# An antibody Fv against an Spx/MgsR family regulator

The target was an Spx/MgsR family RNA polymerase-binding regulatory protein from a Gammaproteobacteria bacterium.

Target sequence: MTKIYGIRSCDTCRKALAWLASHHIKYEFIDLRADGIDEGLVRRWQKVAGWETLLNKRSITWRKIPPFDREDLNADKACELILSFPTVMKRPVLDNGKQVILGFNGLSYDKLQLK

Starting Fv, with heavy (H:) and light (L:) chains each numbered sequentially: VH: DVQLQESGPSLVKPSQTLSLTCSVTGDSVTRNEWSWIRKFPGNRLEYMGFVIRSGSAIYNPSLKSRISITRDTSKNQYYLDLNSVTTEDTATYYCANYQLDYWGQGTLVTVSA VL: DIVLTQSPATLSVTPGNSVSLSCRASQSIIDELHWYQQKSHESPRLLIKYTNQLMSGIPSRFSGSGSGTDFTLSINSVETEDFGMYFCQQSDELVPTFGGGTKLEIK

Modelled complex:
Amino acid sequence: MTKIYGIRSCDTCRKALAWLASHHIKYEFIDLRADGIDEGLVRRWQKVAGWETLLNKRSITWRKIPPFDREDLNADKACELILSFPTVMKRPVLDNGKQVILGFNGLSYDKLQLK
Amino acid sequence: DVQLQESGPSLVKPSQTLSLTCSVTGDSVTRNEWSWIRKFPGNRLEYMGFVIRSGSAIYNPSLKSRISITRDTSKNQYYLDLNSVTTEDTATYYCANYQLDYWGQGTLVTVSA
Amino acid sequence: DIVLTQSPATLSVTPGNSVSLSCRASQSIIDELHWYQQKSHESPRLLIKYTNQLMSGIPSRFSGSGSGTDFTLSINSVETEDFGMYFCQQSDELVPTFGGGTKLEIK
Repeated sequence: MTKIYGIRSCDTCRKALAWLASHHIKYEFIDLRADGIDEGLVRRWQKVAGWETLLNKRSITWRKIPPFDREDLNADKACELILSFPTVMKRPVLDNGKQVILGFNGLSYDKLQLK
Repeated sequence: DVQLQESGPSLVKPSQTLSLTCSVTGDSVTRNEWSWIRKFPGNRLEYMGFVIRSGSAIYNPSLKSRISITRDTSKNQYYLDLNSVTTEDTATYYCANYQLDYWGQGTLVTVSA
Repeated sequence: DIVLTQSPATLSVTPGNSVSLSCRASQSIIDELHWYQQKSHESPRLLIKYTNQLMSGIPSRFSGSGSGTDFTLSINSVETEDFGMYFCQQSDELVPTFGGGTKLEIK
């Protein structure tokens, strides 16, 4: 079952959902703020995609985090930041058990149709 | 279930430091974000600040460095210190998680000579 | 700072009637608006998160709507246990802010 984690009011998330619907891919949408993400899930995504890749350092939330908590990053610190402030993570995150895709553009999602 | 309980003095003199404790049960103080909120006479709510998992705190700018929020992982507690209080700091003080879906009972603190 | 303006300040209603409470933000907060109830001598209780997501255990007569800057809490067929204070709260900034509240009282 394809799961997509994001925020329904986010433009990128809406584009991803529209893409999935137009390609007849069944999915479960999970609001990463409301339904929560847990440490296990974040650790899985870090392992598959890399902890650096999972962070959105261009987010407004990122800029407001105290400098001490943004310095000398590693997988553990990144995980803690994402759990405290889910909006510092790239969104949406598509996870179908085989693939983890961060963000959205049509080319990245075309890979879902490969086998 | 997460439960939060405030404790501390009900009366503080002007110019002193107001110190409150929140005891957390049902969760670890290091595995979540924890807040202090106050409600003034007249029903105005003010979010004071919160501590994140690393132990760093983020404060309401209006409190102008009078505020300190800290925690003690061995006691599973977190604390509010508000320096140089005046009668305008008289309020009911609540502890809560950052998402504000779990609240303590609140404790009235009166600042009076 | 994001200022939330609630109106009316006081709303008198006969039980069984429906009401709407308004919360207006000084800038767009998209859907980052939450509603709380506080009865006398109780702590605030989260009713609705993210504009329209009803919390578990909250009666379905409560609903939320809106987007951007204008938000509404609706109570269909007010019951006597609904009287008290209602607050909106935004989470678009790291340090949230609250509205000034609406007192719902018996007419």

Every structure and every shift in binding described here was computed, not measured.

## H:Arg53Ala/L:Ile30Gln/L:Tyr50Ser

We begin with H:Arg53Ala/L:Ile30Gln/L:Tyr50Ser, for which the predicted outcome was a large decline in binding. In the starting design, H:Arg53 rested against target Leu83, L:Tyr50 covered target Arg33 and Ala34, and L:Ile30 only grazed target Ser9. The variant could not be placed reliably on the target. Shortening two large side chains plausibly removed support from both chains at once.

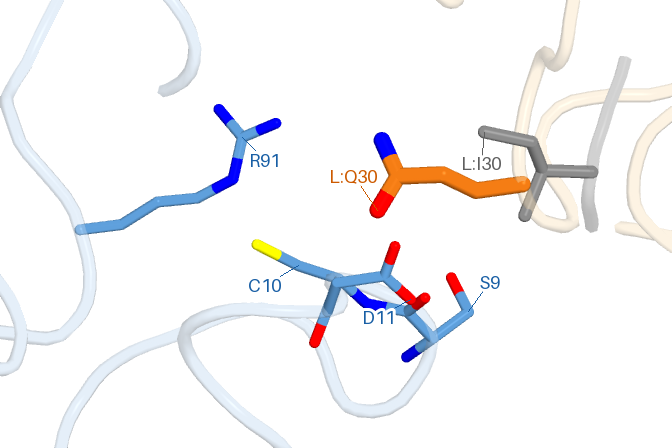
L:Ile30Gln is shown near target Ser9, Cys10 and Asp11, with the old side chain gray, the new one orange and target residues blue. Dashes in these pictures mark polar contacts in a single prediction; some don't hold up in repeat predictions, and the text doesn't count them.

## H:Glu33Ile/H:Ile52Phe/L:Ile30Gly

H:Glu33Ile/H:Ile52Phe/L:Ile30Gly rendered the binder far less potent in the prediction. H:Glu33 had hydrogen-bonded to target Ser84, which an isoleucine side chain cannot do, and H:Ile52 had fitted against target Phe85, where a ring may have been too bulky. No dependable complex emerged, so both explanations remained guesses.

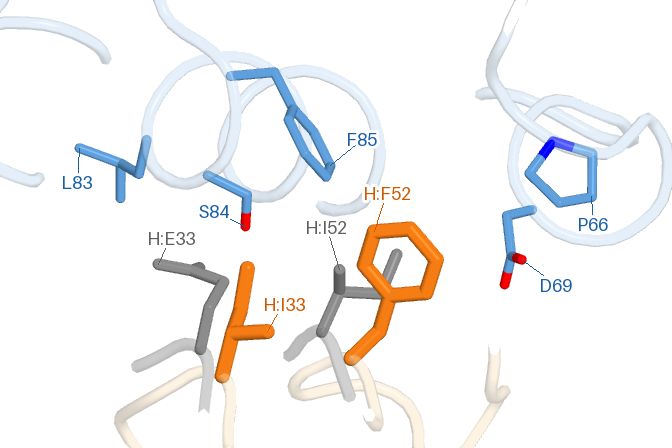
H:Ile52Phe and H:Glu33Ile are shown with target Pro66, Ser84 and Phe85.

## H:Phe50Lys/H:Ser56Thr/L:Leu94Arg

The H:Phe50Lys/H:Ser56Thr/L:Leu94Arg variant was predicted to be a much worse binder than the current lead, still the starting design. H:Phe50 and L:Leu94 had both pressed on target Phe85, the leucine also on target Lys64, while H:Ser56 hydrogen-bonded to target Asp69. The new binding geometry was uncertain, but two positive charges would probably sit badly around a hydrophobic ring with a lysine nearby.

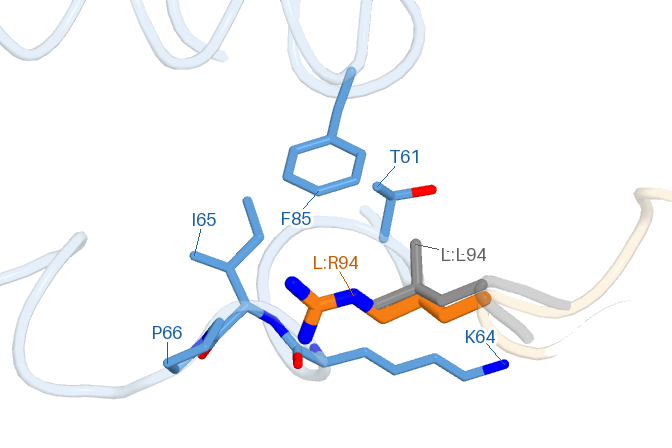
L:Leu94Arg, laid onto the earlier design's pose, is shown with target Lys64, Ile65 and Phe85.

## H:Arg53Met/H:Ser54Lys

Next came H:Arg53Met/H:Ser54Lys in CDR-H2, and computed binding fell steeply. The arginine had leaned on target Leu83, and the serine had hydrogen-bonded to target Asp69. You might expect a lysine to welcome that aspartate, yet no convincing arrangement appeared. Perhaps it was too long to stand in for serine, or perhaps the arginine was missed.

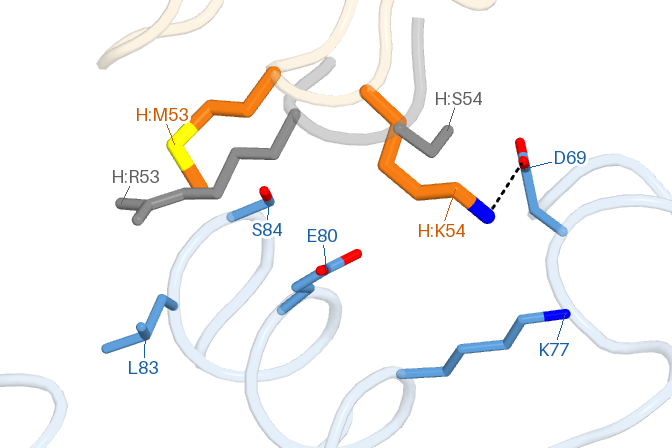
H:Ser54Lys and H:Arg53Met are shown with target Asp69, Glu80 and Leu83.

## L:Ile30Leu

L:Ile30Leu left the binder's predicted potency about where it was. The isoleucine in CDR-L1 had just brushed target Ser9, and the leucine made no lasting contact. Exchanging similar side chains at the rim apparently mattered little, and the change was not kept.

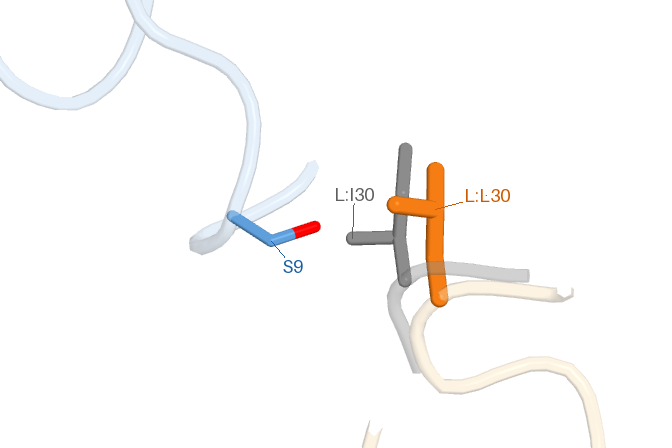
L:Ile30Leu is shown beside target Ser9.

## L:Glu93Lys

The L:Glu93Lys variant was modelled as a worse binder than the current lead. Before and after, this CDR-L3 residue made only glancing contact with target Lys64, so the contacts alone did not explain the decline. Charges act at a distance, though, and the reversal may have turned attraction into repulsion.

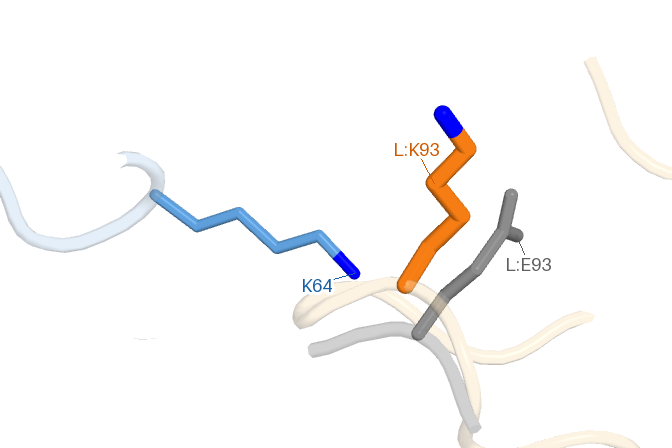
L:Glu93Lys is shown beside target Lys64.

## H:Ser54Ala/H:Ser56Thr/L:Leu94Val

With H:Ser54Ala/H:Ser56Thr/L:Leu94Val, the predicted result was a sharp loss of binding. Both serines had hydrogen-bonded to target Asp69, and the leucine had reached target Lys64 and Phe85. The variant found no clear seat on the target. These changes looked mild, but a deleted hydroxyl, an added methyl and a shorter hydrophobic side chain could together have spoiled a close fit.

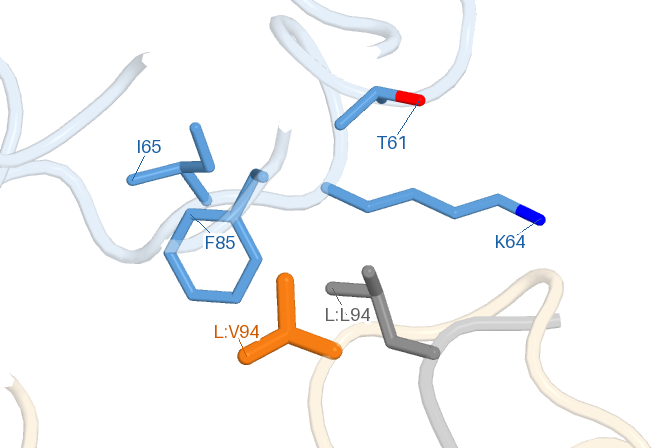
L:Leu94Val is shown with target Lys64, Ile65 and Phe85.

## H:Ile52Leu/L:Glu32Asp

H:Ile52Leu/L:Glu32Asp made the binder neither noticeably more nor less potent, as computed. Leucine still lay against target Phe85, aspartate preserved the salt bridge to target Arg33, and H:Tyr98 joined the packing on Phe85. Each replacement seemed to do its predecessor's job, and the starting design remained the current lead.

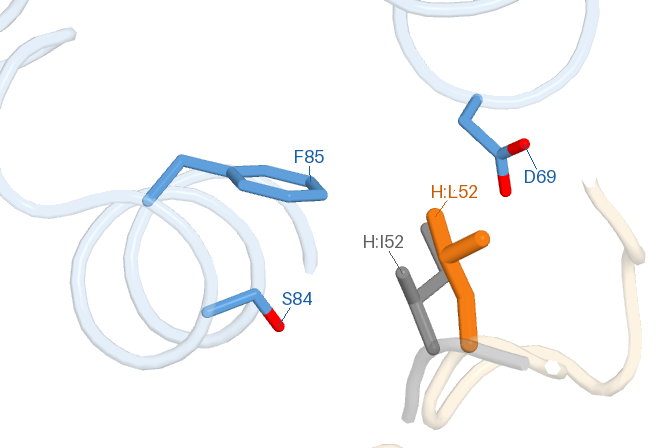
H:Ile52Leu is shown with target Asp69, Ser84 and Phe85.

## H:Glu33Tyr

The H:Glu33Tyr variant was expected to bind far more weakly than the current lead. The glutamate in CDR-H1 had both touched and hydrogen-bonded to target Ser84, whereas tyrosine gave no trustworthy complex. Here a single change was responsible, and the likely reading is that a large ring did not fit.

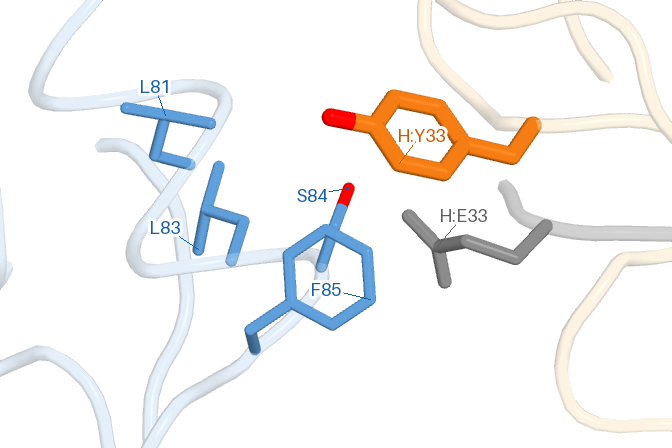
H:Glu33Tyr is shown with target Leu83, Ser84 and Phe85.

## H:Asp101Gln/L:Asp92Phe

Two aspartates were replaced in H:Asp101Gln/L:Asp92Phe, and the predicted outcome was an improvement. Neither had made a persistent target contact, nor did the new glutamine. L:Phe92 formed a backbone hydrogen bond to target Lys64, while L:Glu32 lost its salt bridge to target Arg33. A backbone bond needs no ring, so loop shape or reduced negative charge may have mattered. Both changes went forward into the current lead.

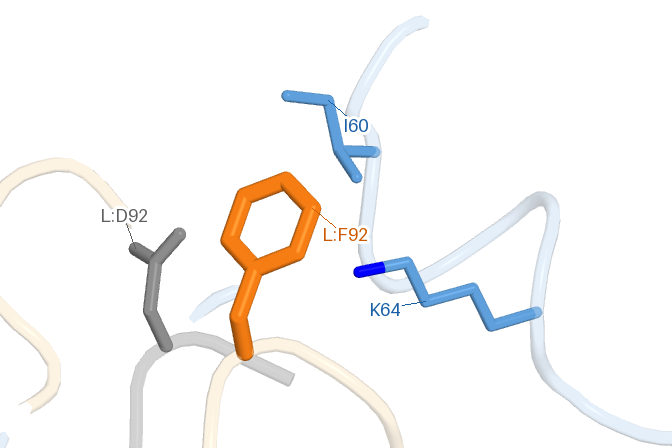
L:Asp92Phe is shown with target Ile60 and Lys64.

## H:Arg31Asn/L:Phe92Lys/L:Leu94Asp

H:Arg31Asn/L:Phe92Lys/L:Leu94Asp left the modelled binder much less potent. H:Arg31 had not steadily engaged the target, but L:Phe92 had its backbone bond to target Lys64, and L:Leu94 sat against target Lys64 and Phe85. The variant's placement was unresolved. Putting a charge at position 94 was again a suspect, though again it came with other changes.

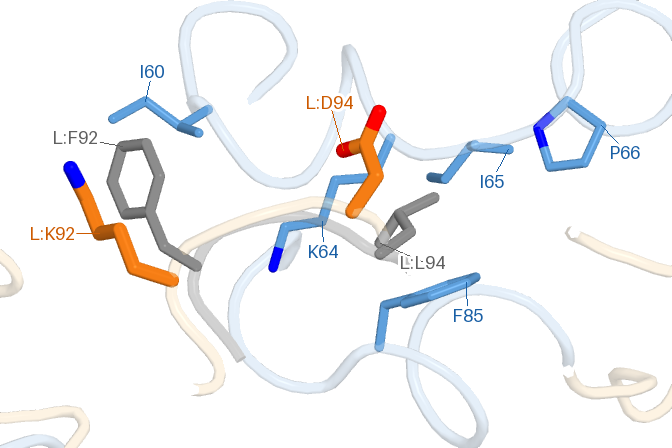
L:Leu94Asp and L:Phe92Lys are shown with target Ile60, Lys64 and Phe85.

## H:Glu33Asn/H:Ile58Leu/H:Gln99Lys

The H:Glu33Asn/H:Ile58Leu/H:Gln99Lys variant was a better predicted binder than the current lead, and replaced it. H:Asn33 retained the contacts with target Ser84 and added a hydrogen bond to its backbone, fitting for an amide that can both donate and accept. H:Leu58 stayed on target Pro66, and H:Lys99 reached the backbone of target Arg33, where glutamine had made no stable contact.

Elsewhere, H:Arg53 gained a salt bridge to target Glu80, plus packing and a backbone hydrogen bond with Ser84, while the L:Phe92 bond to target Lys64 disappeared. The richer polar network probably helped, but no single change could claim the credit.

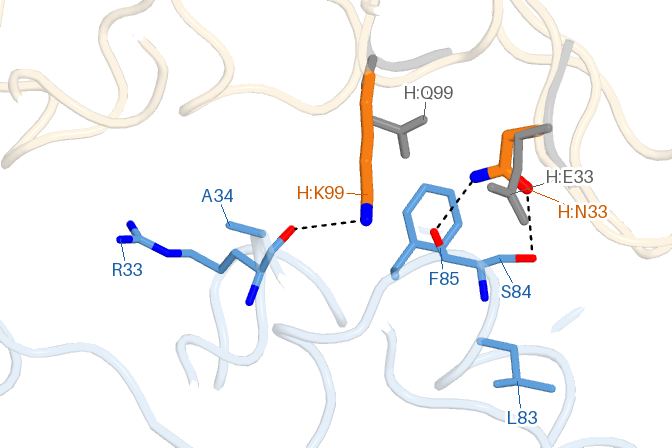
H:Glu33Asn and H:Gln99Lys are shown with target Arg33, Ala34 and Ser84.

## H:Asn33Ser/H:Phe50Leu/H:Ile52Trp

The binder then received H:Asn33Ser/H:Phe50Leu/H:Ile52Trp, and computed binding declined heavily. The asparagine had held target Ser84, while the other two residues flanked target Phe85. No reliable structure of the complex resulted. Positions 50 and 52 stayed hydrophobic, so their shapes may have been unsuitable, or serine may have been too short to maintain the hydrogen bonds.

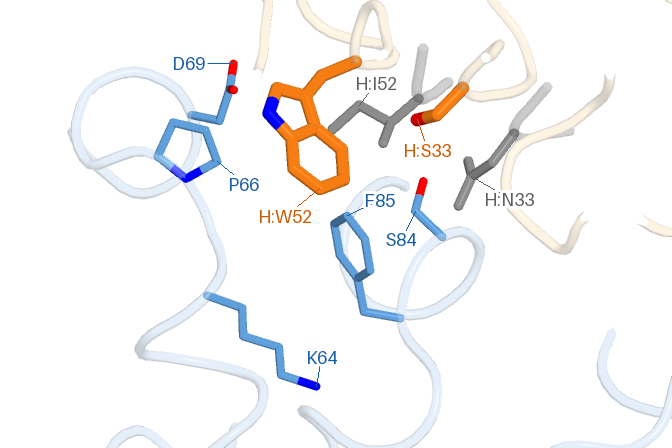
H:Ile52Trp and H:Asn33Ser are shown with target Pro66, Ser84 and Phe85.

## H:Arg31Lys/L:Met55Glu/L:Glu93Asp

H:Arg31Lys/L:Met55Glu/L:Glu93Asp rendered the binder more potent in the prediction, and all three changes were carried forward. H:Lys31 formed a salt bridge to target Glu39 that arginine had not made. L:Asp93 turned a marginal contact with target Lys64 into a salt bridge, while L:Glu55, like the methionine, had no regular partner on the target.

H:Arg53 also settled against target Glu80, L:Leu94 reached target Ile65, and L:Phe92 recovered its backbone bond. Both new salt bridges came from swaps that preserved charge, suggesting that side-chain geometry mattered too.

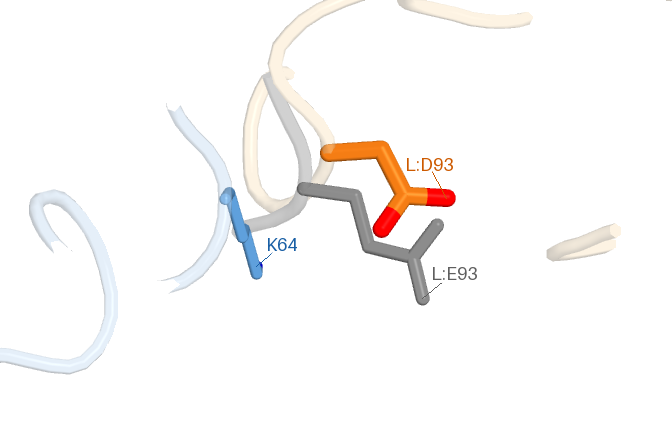
L:Glu93Asp is shown beside target Lys64.

## H:Leu58Tyr/L:Leu94Gly

The H:Leu58Tyr/L:Leu94Gly variant was predicted to be a far poorer binder than the current lead. Tyrosine kept the contact with target Pro66 and added packing on Phe85 and a hydrogen bond to Asp69, and H:Ile52 picked up target Ser84. Glycine, however, gave up the leucine's packing on target Lys64, Ile65 and Phe85, merely skimming Lys64. H:Arg53 also lost its packing on target Glu80, as did H:Tyr98 on Phe85. Losing the leucine probably outweighed the gains, although the tyrosine was never tried alone.

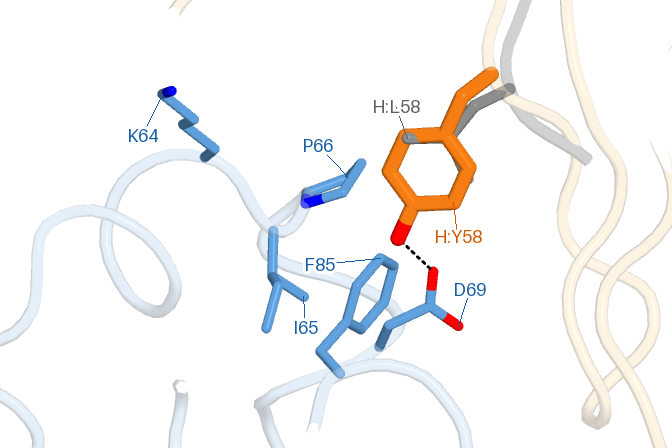
H:Leu58Tyr is shown with target Pro66, Asp69 and Phe85.

## L:Tyr50Trp/L:Gln53Phe/L:Phe92Leu

For L:Tyr50Trp/L:Gln53Phe/L:Phe92Leu, the computed outcome was essentially no change in binding. Tryptophan lay on target Arg33 as tyrosine had. The hydrogen bond from L:Gln53 to target Asp31 vanished, along with the L:Phe92 backbone bond and the salt bridge from H:Lys31 to target Glu39. Those contacts were perhaps dispensable, or their loss was offset. The current lead stayed.

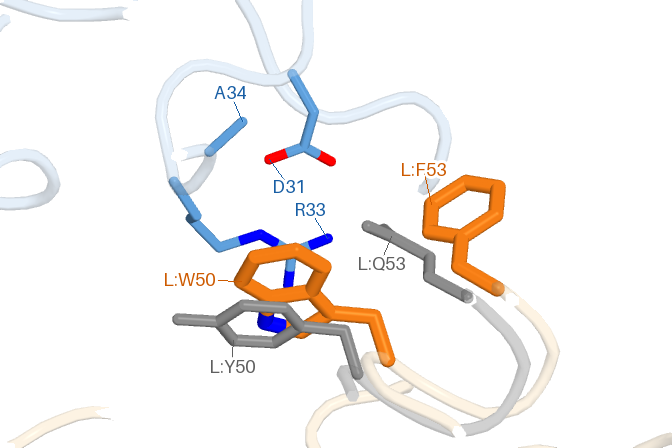
L:Tyr50Trp and L:Gln53Phe are shown with target Asp31, Arg33 and Ala34.

## L:Glu32Asp

L:Glu32Asp, now on its own, left predicted potency roughly level. The shorter acid still paired with target Arg33. L:Asp31 gained a hydrogen bond to target Ser9, while L:Phe92 lost its bond to target Lys64. Either acid appeared to serve, and the glutamate was retained.

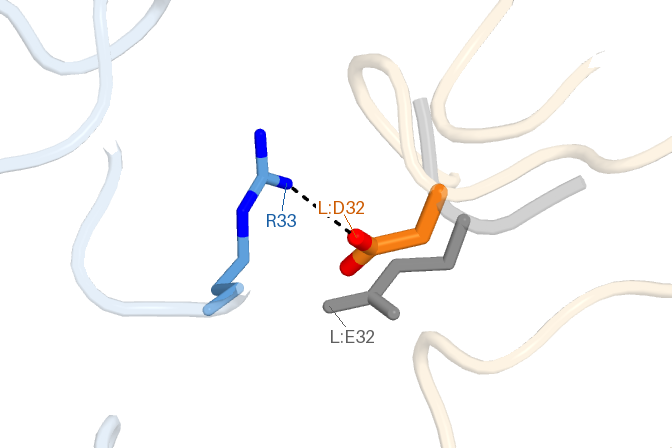
L:Glu32Asp is shown beside target Arg33.

## L:Pro96Gly

The L:Pro96Gly variant was modelled as a better binder than the current lead, and took its place. Neither residue made sustained contact with the target, and packing was actually lost between H:Tyr98 and target Phe85 and between L:Leu94 and target Ile65. The contacts therefore did not explain the gain. Glycine may have let CDR-L3 relax in a way that proline prevented.

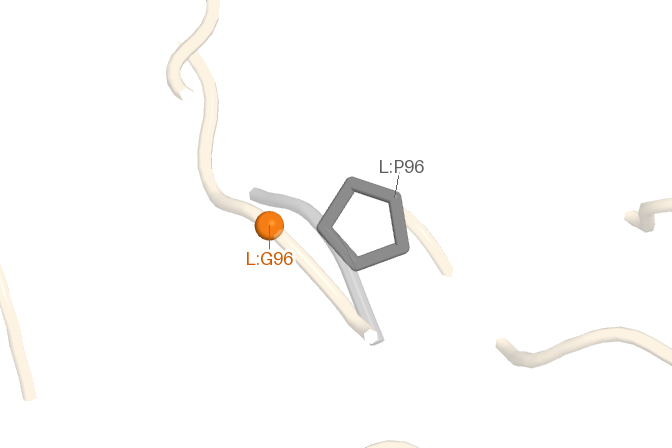
L:Pro96Gly is shown with no target residue close enough to be drawn.

## The resulting design and what this target wants

The best design overall combined H:Arg31Lys/H:Glu33Asn/H:Ile58Leu/H:Gln99Lys/H:Asp101Gln with L:Met55Glu/L:Asp92Phe/L:Glu93Asp/L:Pro96Gly. It was predicted to bind far better than the start, with a confidently modelled interface.

Its sequence: VH: DVQLQESGPSLVKPSQTLSLTCSVTGDSVTKNNWSWIRKFPGNRLEYMGFVIRSGSALYNPSLKSRISITRDTSKNQYYLDLNSVTTEDTATYYCANYKLQYWGQGTLVTVSA VL: DIVLTQSPATLSVTPGNSVSLSCRASQSIIDELHWYQQKSHESPRLLIKYTNQLESGIPSRFSGSGSGTDFTLSINSVETEDFGMYFCQQSFDLVGTFGGGTKLEIK

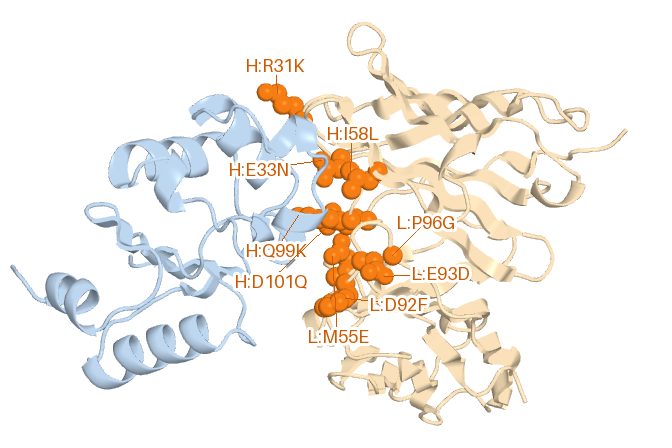
The whole final complex is shown with the target pale blue, the binder pale orange and side chains that differ from the start as orange spheres.

So what should you take away? The predictions favored a hydrophobic center, with H:Phe50, H:Ile52 and L:Leu94 around target Phe85, and an aliphatic residue such as H:Leu58 on target Pro66. Beside it they favored compact hydrogen-bonding groups, H:Asn33 for target Ser84 and H:Ser54 and H:Ser56 for target Asp69, with H:Arg53 spanning target Glu80, Leu83 and Ser84.

Further out, they favored matching charges. L:Asp31 and an acid at L:32 met target Arg33, alongside an aromatic ring at L:50. L:Asp93 met target Lys64, H:Lys99 met target Asp35, and H:Lys31 made a possibly dispensable bridge to target Glu39. Away from the contacts, glycine was preferred to proline at L:96.

The predictions argued most directly against tyrosine at H:33 and lysine at L:93. With less certainty, because those changes came in groups, they also argued against shrinking or charging L:Leu94, replacing the two serines, changing H:Phe50 or H:Arg53, and putting an aromatic ring at H:52.